Substitutions in a minibinder against a bacterial MoaD/ThiS family protein

The target was a bacterial MoaD/ThiS family protein: MVTIVCKMSALGTVALELKKPEKLSRVQQLLAEKTGEPLGDVIVIRNGNVLGPEELISPADELVFFPAIAGG

The starting binder was a helical minibinder of 93 residues: PINDLKKVAKEVTNFLENGDLDDEEEAKKIIRKLIKVLREFLEKNKGEEFKEIRRKFRETVREYQEGKEDPLTIILKLFTLLLKIVEILEEQN

Here is the predicted structure of the unmutated complex.
């Protein structure tokens, strides 16, 4: 199970079941489907690294999501 | 250079992932580091590709100085700008 901690969100911690490694962009899509909430742009952190959308997510990964605030 | 930006990006990433996000003093330290590295870069790099980032940087610094946004929101705004700069620099290579 992929554990996703959604910081600054009412979603909190969400678990996703992956059968195989998937791209981060796909994981974001699955999260939106499970929670019923479309995610805006996010900053995704795994083990001290910011991940891009093509990064592969393993079924046991732990991810931290922060909103990417374009006002910057 | 890009290495200084990446060093601060790693530090901010560690704070966001592992830090106490309610620790206002630590958040302010992170903000000061972000402002310093971004200001130094933007003063030396006046290209058109950085024009919008510079504008948003100045606005975000103003928001921080005026106390209009919480520290974590300021960090995310500045970090987003830093990541955009790193992306631009990597595309130029």
């Amino acid at each position: 199970m992929v554990t996703i901690v959604c910081k600054m969100s009412a979603l909190g911690t969400v678990a996703l079941e992956l059968k195989k490694p998937e791209k981060l962009s796909r994981v974001q899509q699955l999260l939106a489907e499970k929670t019923g909430e479309p995610l805006g742009d996010v900053i995704v952190i795994r083990n001290g690294n910011v991940l891009g959308p093509e990064e592969l997510i393993s079924p046991a990964d732990e991810l931290v999501f922060f909103p990417a605030i374009a006002g910057g | 250079p890009i290495n200084d930006l990446k060093k601060v990006a790693k530090e901010v990433t560690n704070f966001l992932e592992n830090g106490d996000l309610d620790d206002e003093e630590e958040a302010k330290k992170i903000i000061r580091k972000l402002i310093k590295v971004l200001r130094e870069f933007l003063e030396k790099n006046k290209g058109e590709e950085f024009k919008e980032i510079r504008r948003k940087f100045r606005e975000t610094v103003r928001e921080y100085q005026e106390g209009k946004e919480d520290p974590l929101t300021i960090i995310l705004k500045l970090f987003t700008l830093l990541l955009k700069i790193v992306e631009i620099l990597e595309e130029q290579n």

The site on the target comprised a hydrophobic strand surface (Ile43, Ile45, Phe66 and Pro67) with Met8 nearby, a loop from Arg46 to Val50, and the tail from Ala68 to Gly72. The binder met it mainly with helices 1 and 4. All structures and binding effects described here were predicted by computation, and none is an experimental finding. Each design was made from and compared with the best one so far, called the parent.

The first design combined Lys56Asn in helix 3 with Lys77Tyr in helix 4. Lys56 had only grazed the target's tail, while Lys77 lay against target Ile69 and Gly71. Predicted affinity was essentially unchanged, and the starting binder remained the parent. Asn56 settled against Gly71, whereas Tyr77 kept only Ile69, so a gain and a loss may have cancelled.

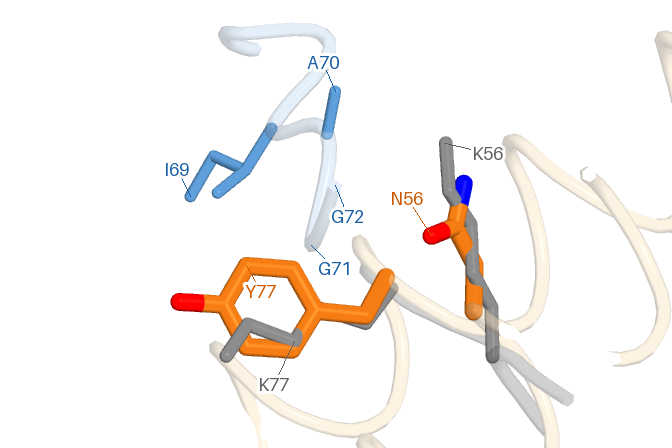
Lys77Tyr and Lys56Asn are shown with old side chains in gray, new ones in orange, and target Ile69, Ala70, Gly71 and Gly72 in blue. Dashes in these pictures mark polar contacts in a single prediction; the text counts only contacts that most of the models share.

Glu43Arg reversed the charge of a binder residue in helix 2 that had no lasting contact with the target. The design scored level with the parent and was set aside. Arginine made no stable contact either, which probably explains the indifference.

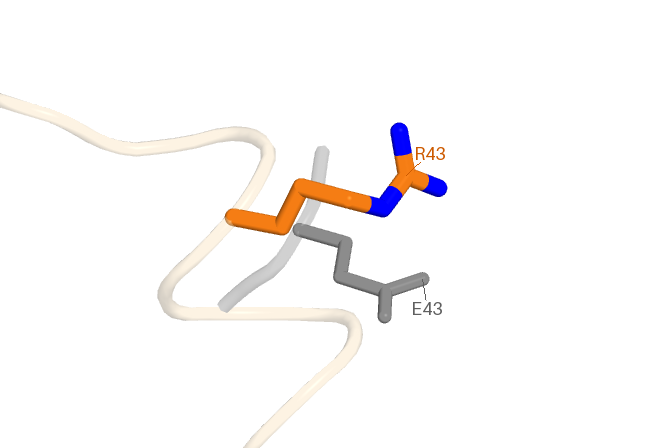
Glu43Arg is shown, with no target residue close enough to draw.

Lys46Glu made the opposite reversal in a binder loop, also out of regular contact with the target. The modelled interface neither improved nor deteriorated, and the parent stayed. Like the lysine, the glutamate found no partner on the target.

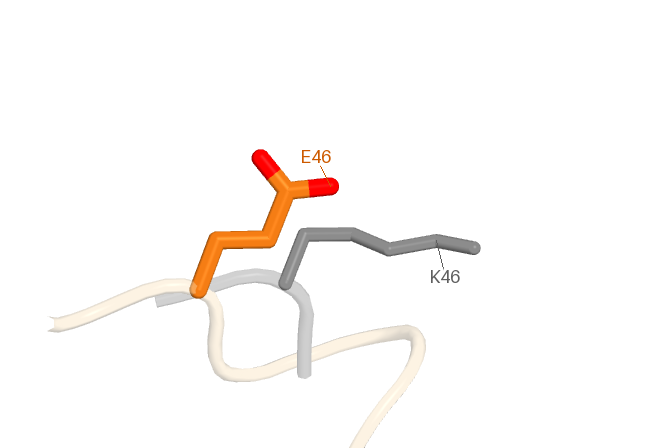
Lys46Glu is shown, with no target residue in drawing range.

Thr13Ala shortened a helix 1 residue that had rested on target Ile45, Gly48, Asn49 and Val50. The substitution was predicted to boost binding, and this design became the parent. Ala13 kept only Ile45 and Gly48, but binder Thr80 in helix 4 now lay against target Ile69 and hydrogen-bonded to its backbone. A small, nonpolar residue that favors a helix may have let the binder seat itself better across the site.

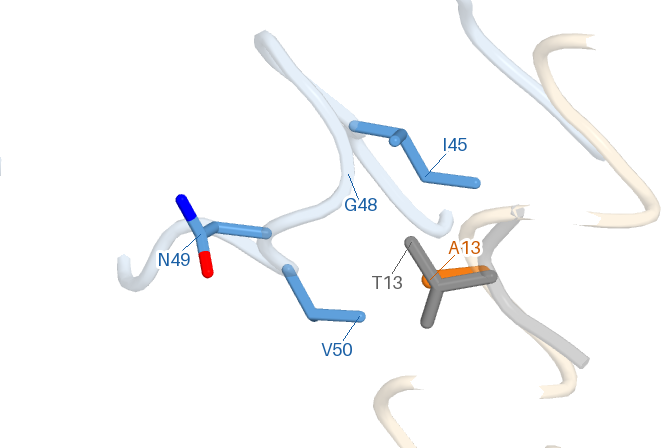
Thr13Ala is shown with target Ile45, Gly48, Asn49 and Val50.

Ala13Ser was paired with Thr60Val in helix 3. Ala13 had sat on target Ile45 and Gly48, and Thr60 had just brushed Gly71. Predicted affinity fell, and the pair was dropped. Both new residues kept the old contacts, so these did not explain the result. Serine's hydroxyl may have suited the hydrophobic Ile45 poorly, though the valine could also have been responsible.

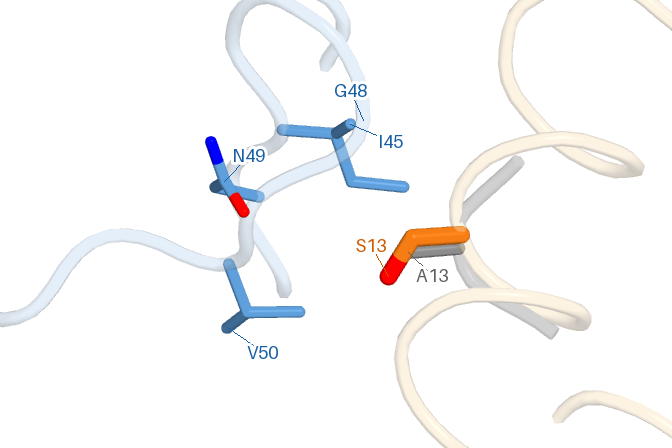
Ala13Ser is shown beside target Ile45, Gly48, Asn49 and Val50.

Ala13Gly and Thr60Tyr changed the same positions, removing the methyl group next to target Ile45 and Gly48 and enlarging the residue near Gly71. This design scored below the parent and was not kept. Gly13 hardly reached Ile45 or Gly48, and Tyr60 only skimmed the tail. Binder Lys10 gained packing against target Asn49, while binder Lys77 lost Gly71. Glycine plausibly cost both packing and helix stability, but its effect was not isolated.

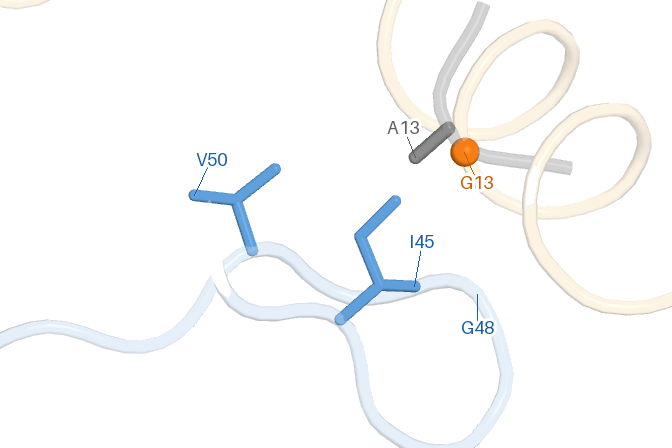
Ala13Gly is shown with target Ile45, Gly48 and Val50.

Next came Ala13Val, again facing target Ile45 and Gly48, together with Lys56Tyr, at a lysine that in this parent lay against Gly71. The pair was predicted to destabilize the complex, so the parent stood. Val13 kept alanine's partners and Tyr56 covered Gly71 and Gly72, but binder Lys77 lost Gly71. Valine is branched like threonine and may have been similarly awkward here. A preference for alanine fitted every variant, although serine, glycine and valine each came with a second substitution.

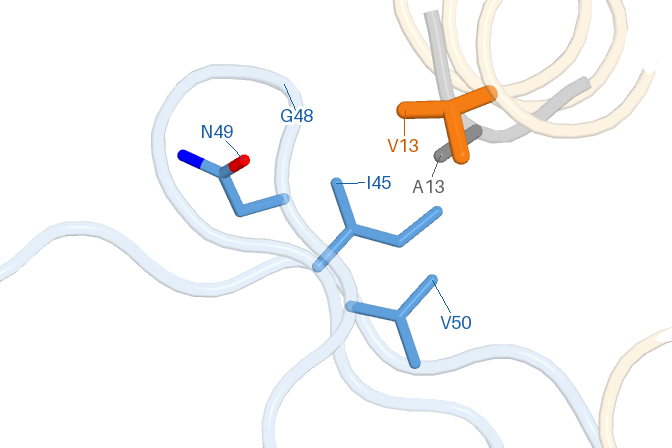
Ala13Val is shown against target Ile45, Gly48, Asn49 and Val50.

Lys10Leu and Thr80Val made two polar binder residues hydrophobic. Lys10 had hydrogen-bonded to target Asn49 and the Gly48 backbone, and Thr80 to the backbone of Ile69, which it also leaned on. The modelled interface deteriorated, and neither substitution was retained. Leu10 scarcely met the loop, and Val80 shifted to target Ile43 and Ala68. Binder Thr73 gained Ile69, while binder Leu83 lost Ile43. Neither new side chain can form hydrogen bonds, a likely cause of the decline.

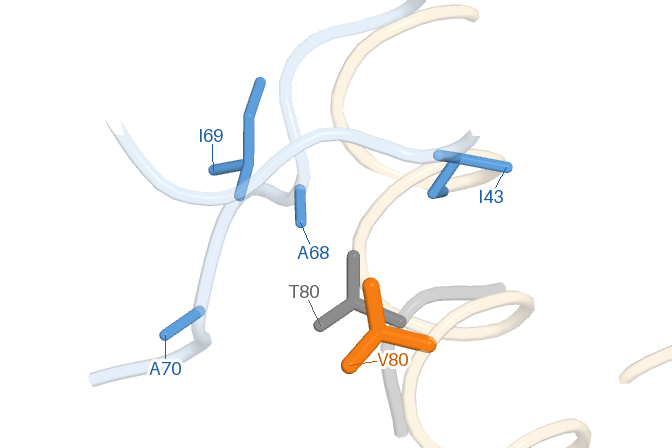
Thr80Val is shown with target Ile43, Ala68, Ile69 and Ala70.

Glu17Ile replaced a helix 1 glutamate that had lain against target Ile45 and Asn47 and hydrogen-bonded to the backbone of Asn47 and Gly48. Predicted affinity fell sharply, and the design was discarded. The binder could no longer be placed reliably, so no new contacts could be read. A carboxylate can accept hydrogen bonds from a loop's backbone amides, which isoleucine would presumably have left unsatisfied.

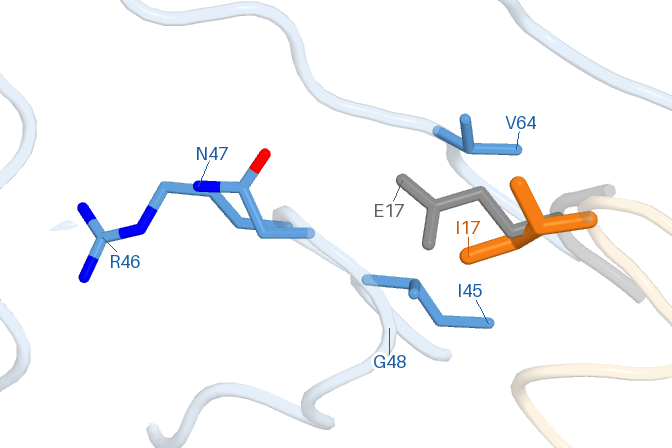
Glu17Ile is shown with target Ile45, Arg46, Asn47, Gly48 and Val64.

Glu17Asp and Glu59Asp shortened that loop-binding glutamate and another in helix 3, which had touched target Gly72. The design scored about the same as the parent, which was retained. Asp17 preserved the backbone hydrogen bonds to Asn47 and Gly48 and rested on Ile45 and Gly48, while Asp59 lost regular contact with the target. This suggested that the carboxylate at position 17 mattered more than side-chain length.

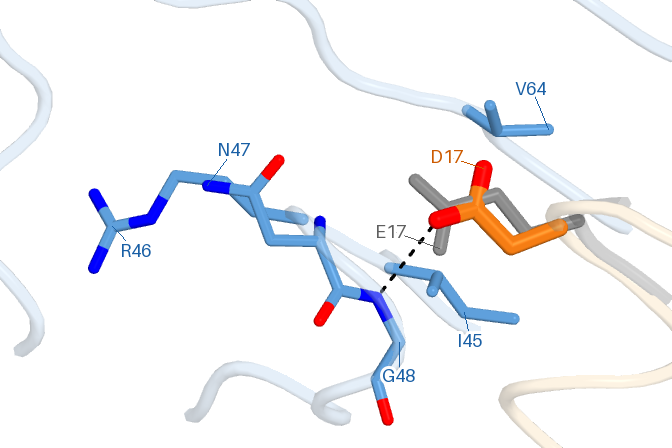
Glu17Asp is shown beside target Ile45, Arg46, Asn47, Gly48 and Val64.

Glu17Pro put a ring in place of the acid that bonded to the target's Asn47 and Gly48. It was predicted to diminish binding and was not carried forward. Pro17 lay against target Ile45, Val64 and Phe66 without bonding to the loop. Binder Leu21 lost Phe66 and binder Lys77 lost Gly71, although Lys56 gained a hydrogen bond to the target's Ala70 backbone. The missing carboxylate was again a likely cause, and proline may also have strained the helix.

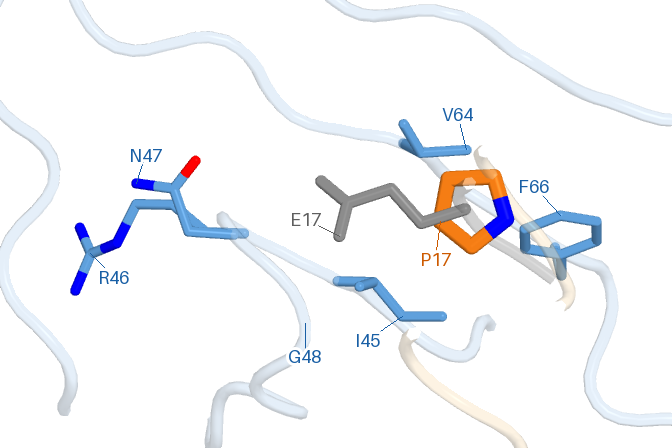
Glu17Pro is shown with target Ile45 through Gly48, Val64 and Phe66.

Leu76Arg altered a helix 4 residue that had nestled among target Met8, Phe66, Pro67 and Ile69. The design scored far below the parent and was dropped. No trustworthy arrangement of the complex emerged. These nonpolar neighbors suit leucine and probably offered nothing to offset burying a longer, charged side chain.

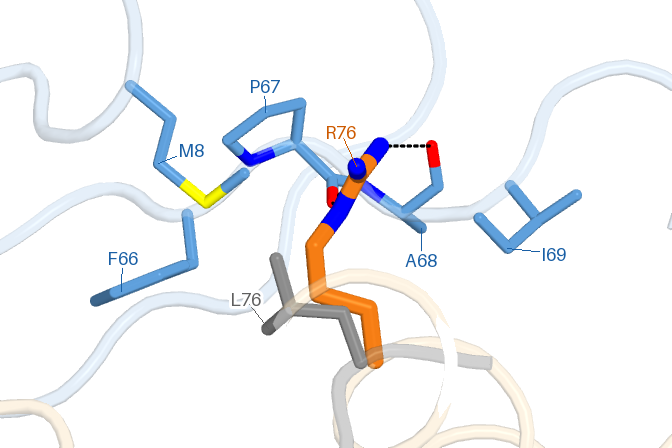
Leu76Arg is shown with target Met8, Phe66, Pro67, Ala68 and Ile69.

Glu59Lys was combined with Thr73Ile in helix 4. Glu59 had rested on target Gly72, and Thr73 had made only glancing contact with Met8 and Ile69. Predicted affinity rose, making this the new parent. Lys59 stayed on Gly72, and Ile73 packed against Ile69. The added hydrophobic contact may have helped, as may a positive charge near the target's C-terminus, but neither was tested alone.

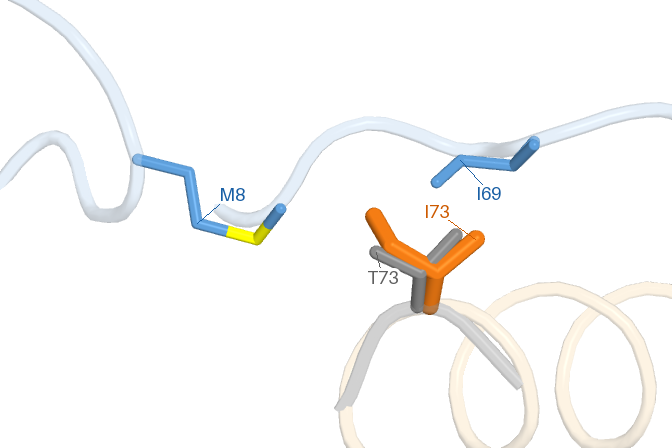
Thr73Ile is shown with target Met8 and Ile69.

Lys10Thr and Lys77Val exchanged two binder lysines for short, branched residues. In this parent, Lys10 hydrogen-bonded to target Asn49, and Lys77 lay along Ile69 and Gly71. The modelled interface deteriorated severely, and both lysines were kept. Thr10 merely grazed Gly48, and Val77 held only Ile69. Binder Lys59 lost Gly72 and binder Thr80 lost its bond to Ile69, though Lys56 gained one to the target's Ala70 backbone. Shorter reach probably loosened the hold on both loop and tail, with each substitution's share unknown.

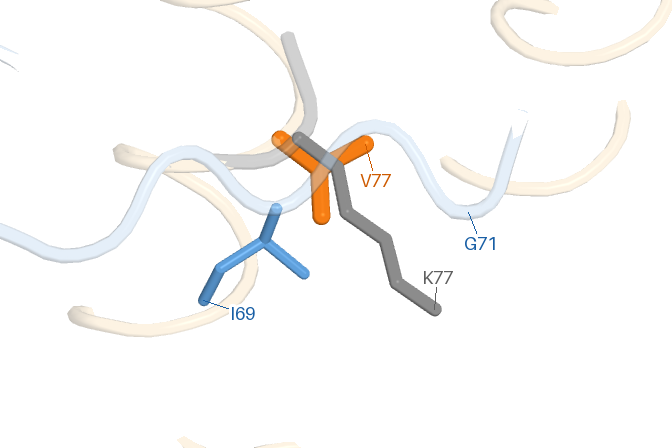
Lys77Val is shown with target Ile69 and Gly71.

Lys6Arg changed a helix 1 residue with no persistent target contact. Predicted binding held about steady, and the parent remained. Arginine kept the charge and likewise did not engage the target, so the exchange probably altered little.

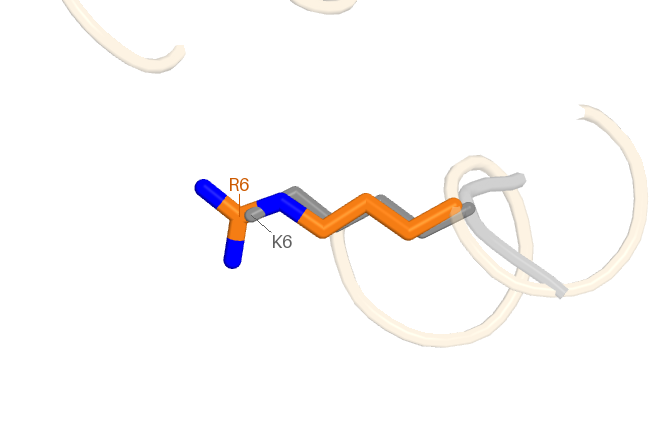
Lys6Arg is shown, with no target residue near enough to appear.

Asn14Gln and Asn93Gln lengthened two binder amides. Asn14 in helix 1 had lightly touched target Gly48, and the terminal Asn93 had no regular partner on the target. The pair was predicted to stabilize the complex and was carried forward. Gln14 still only brushed Gly48, Gln93 stayed unengaged, and binder Ala13 lost its packing against Gly48. The contacts did not account for the gain, though glutamine generally suits a helix better than asparagine.

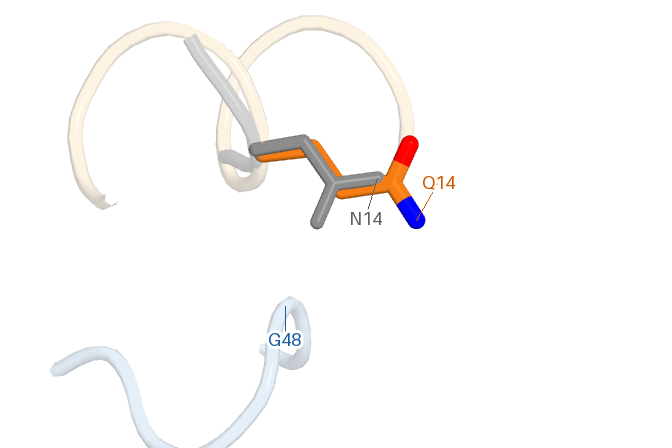
Asn14Gln is shown with target Gly48.

Asn3Pro replaced a residue at the start of helix 1 that had no consistent contact with the target. The design scored above the parent and took its place. Pro3 added no contact, so any benefit was presumably indirect. Proline is often well tolerated in a helix's first turn and may have stiffened this end.

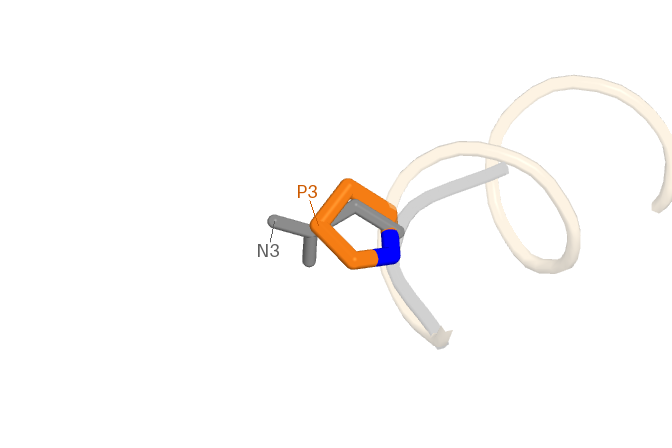
Asn3Pro is shown, with the target too distant to draw.

Leu5Met in helix 1 and Leu42Phe in helix 2 changed two binder leucines that lacked stable target contacts. Predicted affinity barely moved, and the parent was kept. Neither new residue engaged the target, and the binder apparently accommodated both hydrophobic exchanges.

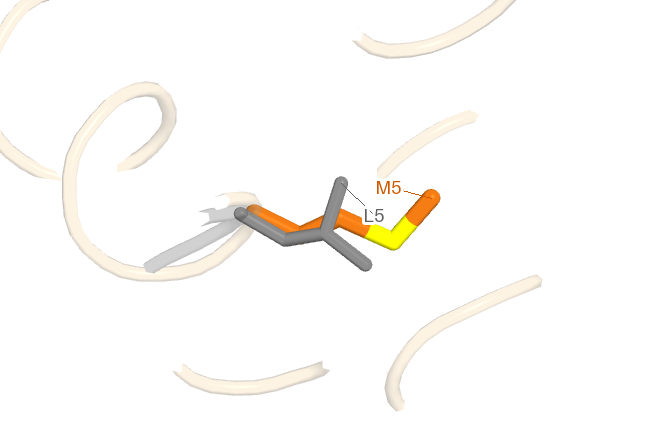
Leu5Met is shown, with no target residue close enough to include.

The best design overall was the one produced by Asn3Pro, which also carried Thr13Ala, Asn14Gln, Glu59Lys, Thr73Ile and Asn93Gln. It scored far above the starting binder, and its interface was predicted with confidence.

Its sequence was: PIPDLKKVAKEVAQFLENGDLDDEEEAKKIIRKLIKVLREFLEKNKGEEFKEIRRKFRKTVREYQEGKEDPLIIILKLFTLLLKIVEILEEQQ

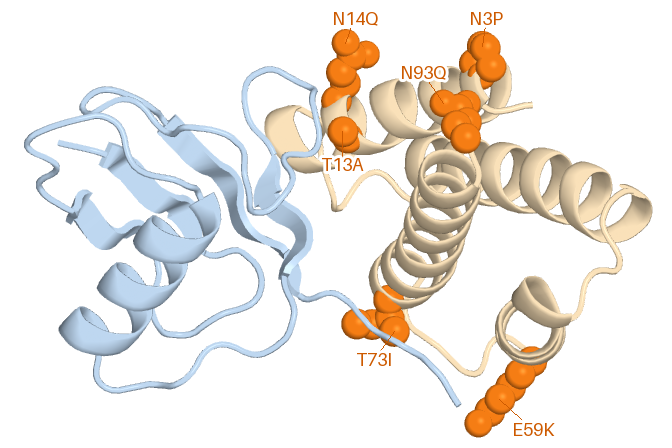
The final complex is shown with the target in pale blue, the binder in pale orange, and side chains that differ from the start as orange spheres.

Against this target, the predictions favored a hydrophobic center flanked by hydrogen bonds. Binder Leu76 sat among target Met8, Phe66, Pro67 and Ile69, supported by binder Leu16, Leu21, Leu72, Phe79 and Leu83, which were never varied. At the target's Asn47 to Asn49 loop, the predictions favored an acid at binder position 17, either glutamate or aspartate, with a small alanine at 13 over target Ile45. On the evidence of paired substitutions, they also favored Lys10 bonding to that loop, and Lys59, Ile73, Lys77 and Thr80 along the target's tail, with the threonine bonding to the Ile69 backbone. Pro3 and the glutamine pair at 14 and 93 were predicted to help without adding contacts. The changes the predictions argued against were arginine at 76, nonpolar residues at 17 and, less certainly, anything but alanine at 13 or the loss of reach or hydrogen bonding at 10, 77 and 80.